# Side-chain swaps in a minibinder against an Avibacterium integrase arm-type DNA-binding domain-containing protein

Target sequence: MARKTQQLTDTQIKKAKAGEKVISLSDGGGLYLQIELSGTKTWLFKYAKPYTKKRTNKTIGNYPTITLAQARTNHSLITQIKVQLERA

Starting binder: MSEKEYYNFLDRVRKRVKKELPGVSDYKLQLFTGMVFMFYLDDYMSLEKAEEIAVRLMKEVSEENFKDSYEMQKDFAKLLYEELLNQ

Folding the sequences together gives this model.
């Protein structure tokens, strides 16, 4: 469990609003919720590409269609597959 | 790599899946398609192959066979892993 990264709660997500700029809320481990000025809330998976080390944002889906629990599961499973492929 | 590429991909998969499964849930479409798309972005497969895998596995993993979305996602992840091993 991440010691310094605070995990999101559903209350935080429901109350979160972008003011003058798009904001991103971290759940830890590279999972983020991006909030647009329009109010659209999008789950992002951030990672560094292996060969360039460039950090990249990839869309997973939208809140609340994808719940916090579902996004965490999706993120965890993607990570597990990558680890397994590296061992194979 | 853009959000536009992701949404175009999702839309193509959605249209193909709904022809055979008109009741497919939107969260399943997003979760499964997102998972496959991540591996396309990491160069594990072509975009064409990713679309074929997403559509096929979407049909093979039925929502009604699982008590919750967690177990459904686990089954999908297992099948995707097997696809990635076999290329």
């Amino acid at each position: 469990m991440a010691r310094k990264t605070q995990q999101l709660t559903d209350t935080q997500i429901k109350k979160a609003k972008a003011g003058e700029k798009v904001i991103s809320l971290s759940d830890g481990g590279g999972l983020y919720l991006q909030i647009e000025l329009s109010g659209t809330k999008t789950w992002l998976f951030k990672y560094a590409k292996p060969y360039t080390k460039k950090r990249t944002n990839k869309t997973i889906g939208n809140y609340p269609t994808i719940t916090l629990a579902q996004a965490r599961t999706n993120h965890s499973l993607i990570t597990q597959i990558k680890v397994q492929l590296e061992r194979a | 790599m853009s959000e536009k590429e992701y949404y175009n991909f999702l839309d193509r998969v959605r249209k193909r899946v709904k022809k055979e499964l008109p009741g497919v849930s939107d969260y399943k479409l997003q979760l499964f398609t997102g998972m496959v798309f991540m591996f396309y972005l990491d160069d594990y497969m072509s975009l064409e192959k990713a679309e074929e895998i997403a559509v096929r596995l979407m049909k093979e993993v039925s929502e009604e066979n699982f008590k919750d979305s967690y177990e459904m996602q686990k089954d999908f992840a297992k099948l995707l892993y097997e696809e990635l091993l076999n290329q």

Every structure and every effect on binding described here was a computational prediction, not a measurement.

## E3M

The binder swap E3M was predicted to be very harmful and was dropped. E3, in the first helix, had sat near the target's E36, another negative charge. Removing that repulsion might have been expected to help, yet the variant could not be placed reliably on the target. The contacts did not explain why.

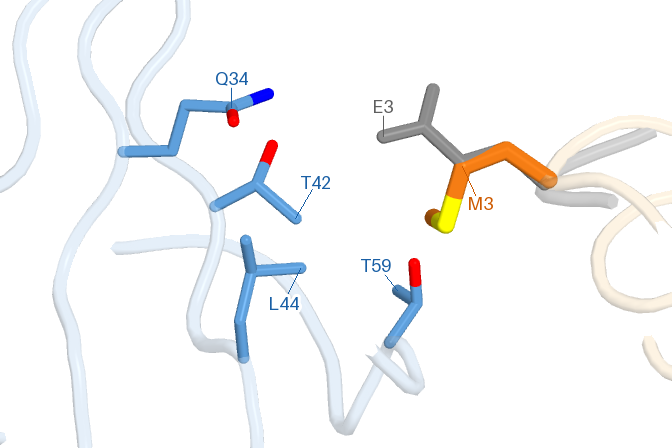
E3M overlaid on the earlier design's pose near target Q34, T42, L44 and T59, with the old side chain gray, the new one orange and target residues blue. Dashes in these pictures mark polar contacts in a single prediction; the description keeps to bonds found in a majority of the models.

## F39M+Q73E

With F39M+Q73E, the modelled interaction got much weaker. Binder F39, in helix 2, had nestled against target I78, I81, K82 and L85, while binder Q73, in helix 4, had hydrogen-bonded to target N74. The variant had no trustworthy bound arrangement, and the pair was discarded.

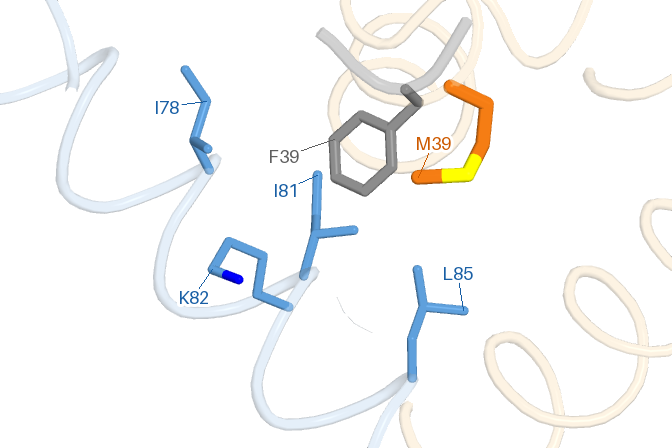
F39M with target I78, I81, K82 and L85.

## F39M

On its own, F39M was predicted to be harmless but no improvement, so it was not kept. Methionine reached only target I81, and the binder's first helix lost hydrogen bonds to target I60 and N62. That tolerance suggested the previous result came from Q73E, alone or in combination, perhaps because glutamate cannot donate hydrogen bonds as glutamine does.

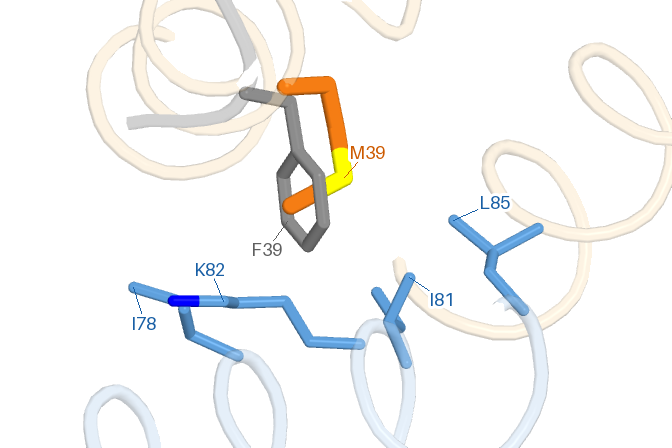
F39M beside target I78, I81, K82 and L85.

## D26T+M35I+A77L

The D26T+M35I+A77L variant was predicted to bind far worse and was set aside. Binder D26 had touched target T65, M35 had lain against target L77 and I78, and A77 against target L77 and I81. Branched side chains may have fitted this hydrophobic patch poorly, but no reliable complex emerged and no single swap could be blamed.

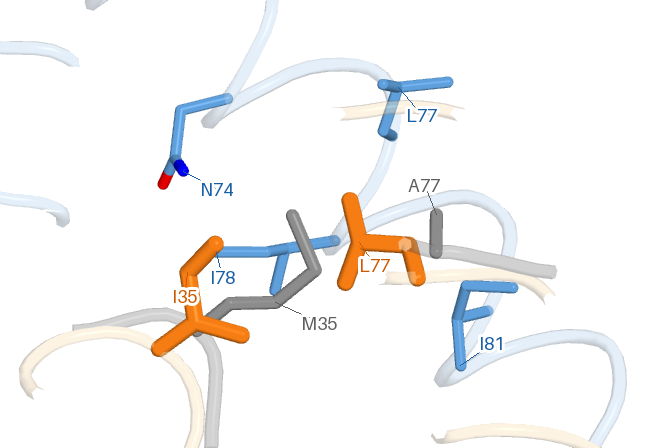
M35I and A77L near target N74, L77, I78 and I81.

## A77Y

A77Y alone was predicted to be severely harmful, so alanine stayed. Its methyl group had fitted against target L77 and I81, whereas the tyrosine variant found no dependable placement. The likely reason was space: a large ring can prop apart helices that alanine lets lie close.

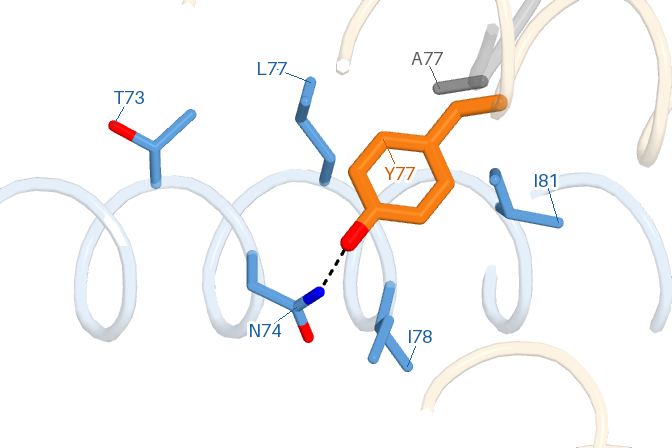
A77Y among target T73, N74, L77, I78 and I81.

## M38S

M38S was predicted to bind better and became the parent sequence. In the binder's helix 2, methionine had reached target F45, Y47, K58 and I78. Serine kept the I78 contact and hydrogen-bonded to K58. A small polar residue may have suited the lysine's surroundings, or let the helix settle more comfortably, despite touching less of the target.

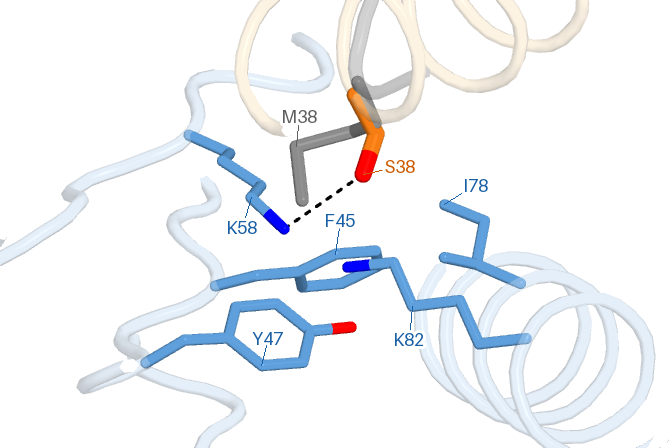
M38S with target F45, Y47, K58, I78 and K82.

## Y6S+S38Y

The modelled interaction became far weaker with Y6S+S38Y, and neither swap was kept. Binder Y6 had rested on target T59 and I60 and hydrogen-bonded to the I60 backbone, while S38 had bonded to target K58. With no credible complex to inspect, either the ring lost at 6 or the bulk added at 38 could have been responsible.

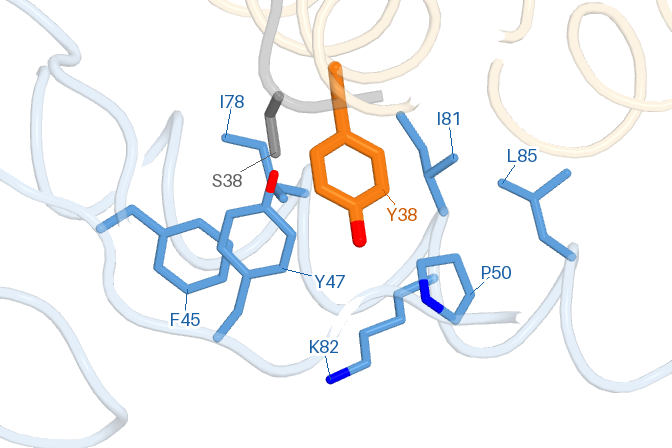
S38Y near target F45, Y47, I78, K82 and neighbors.

## S38F+Y44F+Y81F

S38F+Y44F+Y81F was predicted to bind more weakly, leaving the parent sequence unchanged. Binder F44 and F81 kept the tyrosines' contacts around target L85. F38 spread across target F45, Y47, K58, I78 and K82 but gave up the hydrogen bond to K58. Crowding at 38 was a plausible cause, though the swaps were not separated.

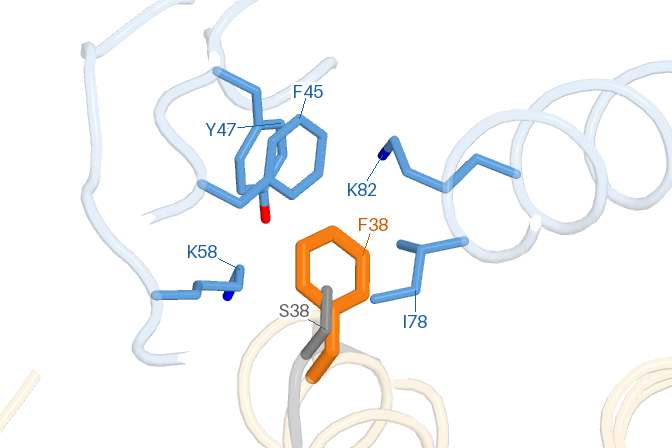
S38F against target F45, Y47, K58, I78 and K82.

## Y6F+G34S

Y6F+G34S was predicted to be helpful, and both swaps were carried forward. Binder F6 stayed against target T59 but lost its hold on I60. Binder G34 had only grazed those residues, while serine leaned on I60 and hydrogen-bonded to the T59 backbone.

Serine may have filled a small gap beside the target's strand, although the credit belonged to the pair. Binder S38 lost its hydrogen bond to target K58, so that bond appeared dispensable.

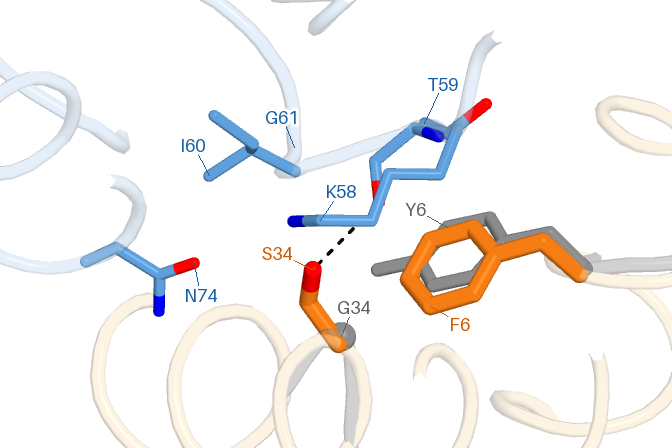
Y6F and G34S beside target K58, T59, I60, G61 and N74.

## D26K+S34P

D26K+S34P was predicted to bind much more weakly and was dropped. Binder K26 lost aspartate's contact with target T65. P34 still touched target I60 but could not bond to the T59 backbone, and the binder's Y27 and Q30 lost their hold on target T65 and N62. Proline tends to kink helices, making it the likelier culprit.

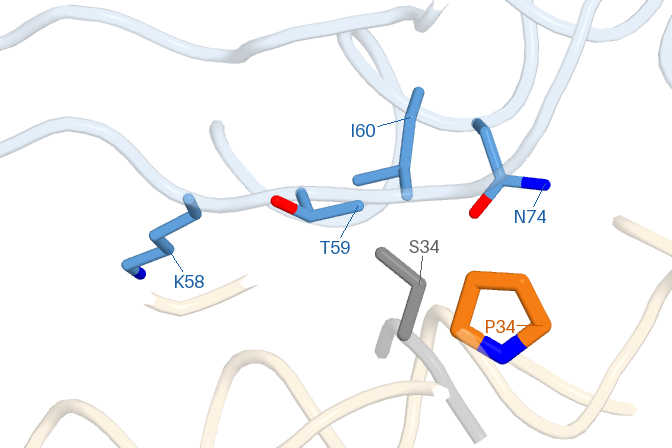
S34P with target K58, T59, I60 and N74.

## D26E+E64R+L85Y

The modelled interaction got stronger with D26E+E64R+L85Y, which became the parent sequence. Binder E26 kept the contact with target T65, and loop position 64 had no lasting target contact before or after. Near the binder's C-terminus, leucine had only brushed target L85 and A88, whereas tyrosine settled against A88.

Binder S34 also traded its bond to the target's T59 backbone for bonds to the I60 backbone and N74. Tyrosine's longer reach may have contributed, but no swap was isolated.

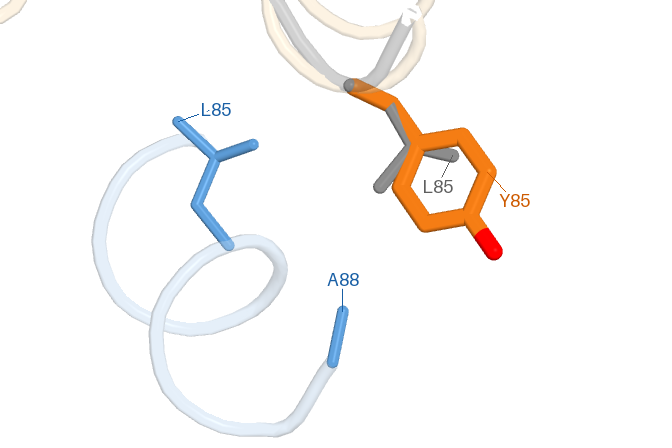
L85Y next to target L85 and A88.

## Y7F+D68N

Y7F+D68N left predicted binding about the same and was not adopted. Binder Y7 had touched target T59 and hydrogen-bonded to N62. Phenylalanine lost the bond but lay against target T42, T59 and N62, suggesting that ring contact could compensate. Binder loop position 68 stayed clear of the target.

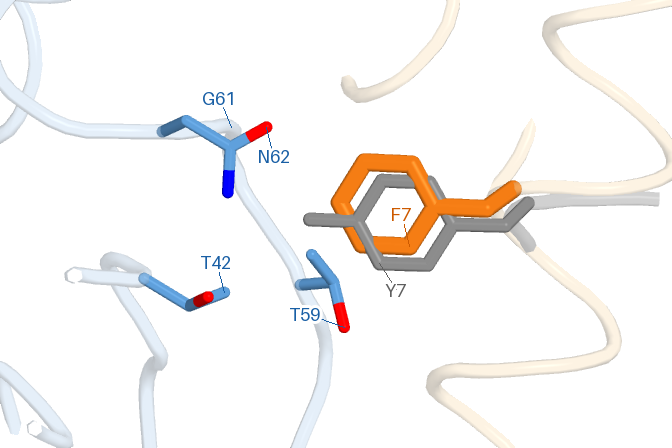
Y7F with target T42, T59, G61 and N62.

## E26S+Y27W

The E26S+Y27W pair was predicted to be harmless, with no gain to keep. At the start of binder helix 2, the shorter S26 almost lost touch with target T65, while W27 rested on T65 as tyrosine had. The larger ring found no new partner on this target loop.

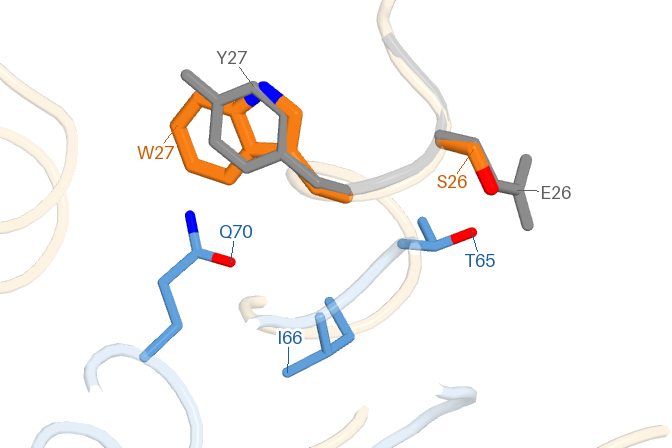
Y27W and E26S near target T65, I66 and Q70.

## L21I

L21I made no real difference to the modelled interaction, so leucine remained. Neither side chain made lasting contact with the target from this binder loop, which probably explained the indifference.

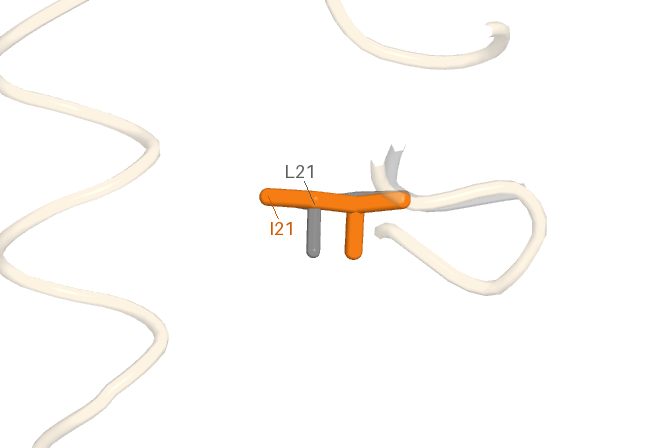
L21I, with no target residue close enough to draw.

## K74Q

K74Q was predicted to bind about as well as the parent sequence, which was retained. Lysine and glutamine both lay against target L77 from binder helix 4. That contact presumably used the carbon stretch they share, with little role for the charge.

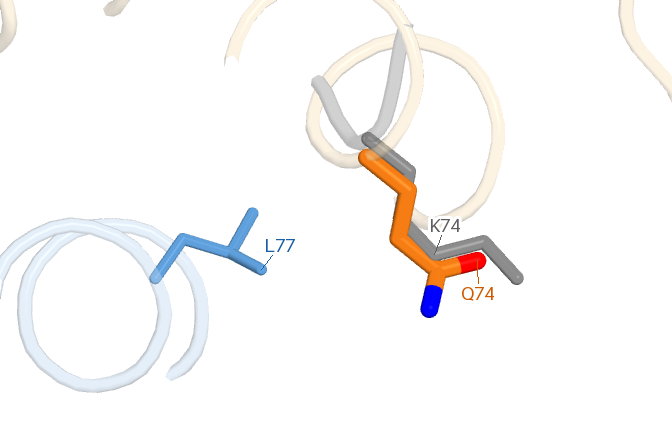
K74Q beside target L77.

## S34D+Q73M

S34D+Q73M was predicted to bind worse and was left behind. Binder D34 gained a salt bridge to target K58 and kept the bond to N74, but lost the one to the I60 backbone. Binder M73 touched target N74 as well as T73. Burying a charge at 34 may have cost more than the salt bridge repaid, though losing glutamine's polar tip could also have mattered.

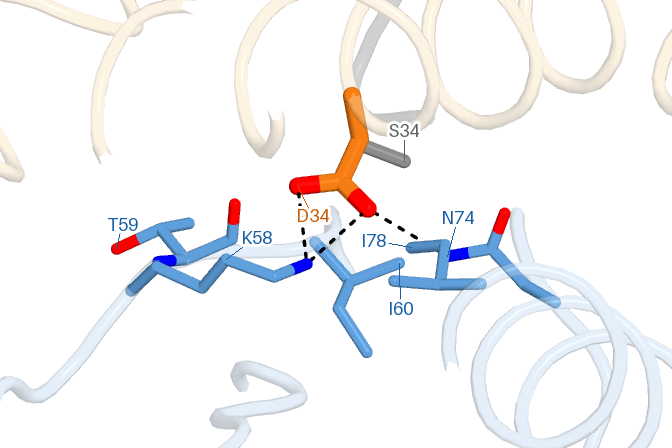
S34D among target K58, T59, I60, N74 and I78.

## Q73D+Y85N

With Q73D+Y85N the modelled interaction weakened, and both swaps were discarded. Binder D73 lost glutamine's contact with target T73 and only skimmed L77, while N85 hardly reached target A88. Binder L31 also lost its backbone hydrogen bond to target N74. Both replacements may simply have been too short.

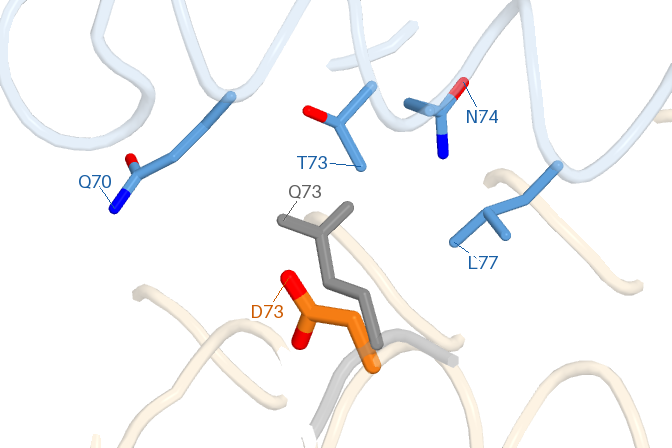
Q73D near target Q70, T73, N74 and L77.

## Q30D+L31I+A77M

Q30D+L31I+A77M was predicted to be strongly harmful and was not kept. Binder D30 still touched target I66 but lost glutamine's contact with G61 and its bond to the N62 backbone. Binder I31 no longer met target Q70, while M77 added target I78 to its neighbors. The lost bond could have mattered, as could crowding at 77, consistent with A77Y.

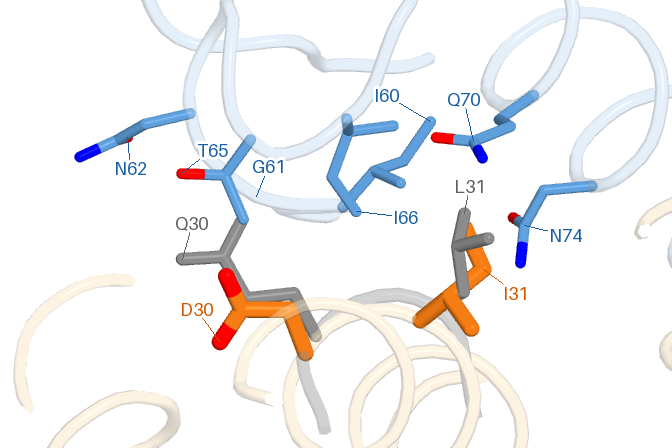
L31I and Q30D with target G61, N62, I66, Q70, N74 and neighbors.

## Y27L+L41G

Predicted binding was essentially unchanged by Y27L+L41G, so the parent sequence stood. Binder L27 reached target I66 and Q70 as well as T65. G41 lost leucine's contact with target K58 and its backbone bond to K49, but binder D42 gained a salt bridge to K49. Gains and losses may have cancelled.

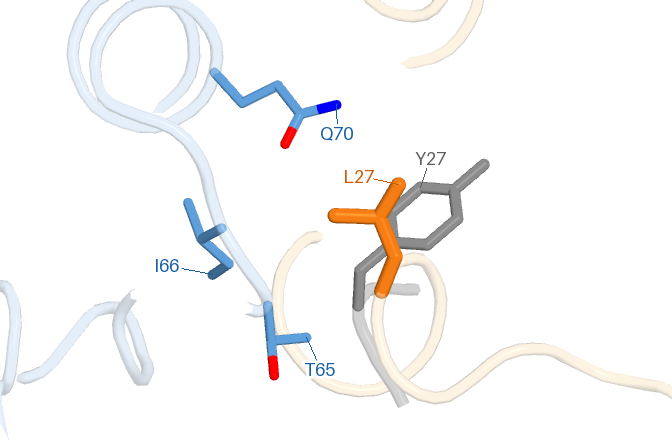
Y27L against target T65, I66 and Q70.

## The final design

The best design combined Y6F, D26E, G34S, M38S, E64R and L85Y. It was predicted to bind far better than the starting binder, with a confidently modelled interface.

Final binder: MSEKEFYNFLDRVRKRVKKELPGVSEYKLQLFTSMVFSFYLDDYMSLEKAEEIAVRLMKEVSERNFKDSYEMQKDFAKLLYEELYNQ

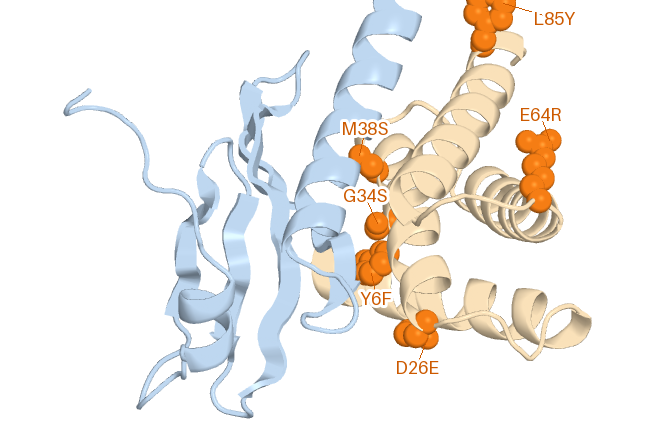
The final complex, with the target pale blue, the binder pale orange and side chains that differ from the start as orange spheres.

## What this target wants from a binder

The predictions favored a hydrophobic surface along the target's L77, I78, I81 and L85, supplied by binder M35, F39, Y44, A77, L80, Y81 and L84. Alanine suited position 77, where every variant with something larger was predicted to bind far worse. Position 39 tolerated methionine, and tyrosine at 85 extended the contact to target A88.

Facing the target's K58 to I60 strand, the predictions favored small, neutral, polar residues, with serine at binder positions 34 and 38. Aromatic rings at 6 and 7 covered target T59. Binder Q30 bonded to the target's N62 backbone, L31 lay against I66, Q70 and N74, and D42 paired with Y47 and K82, although none of these was changed alone.

The predictions argued against bulk at binder 77 and methionine in place of E3. On weaker evidence from combined swaps, they also disfavored rings at 38, proline or aspartate at 34, and acidic residues at 30 or 73. Binder positions 7, 21, 26, 27, 41, 68 and 74 accepted swaps with little predicted effect.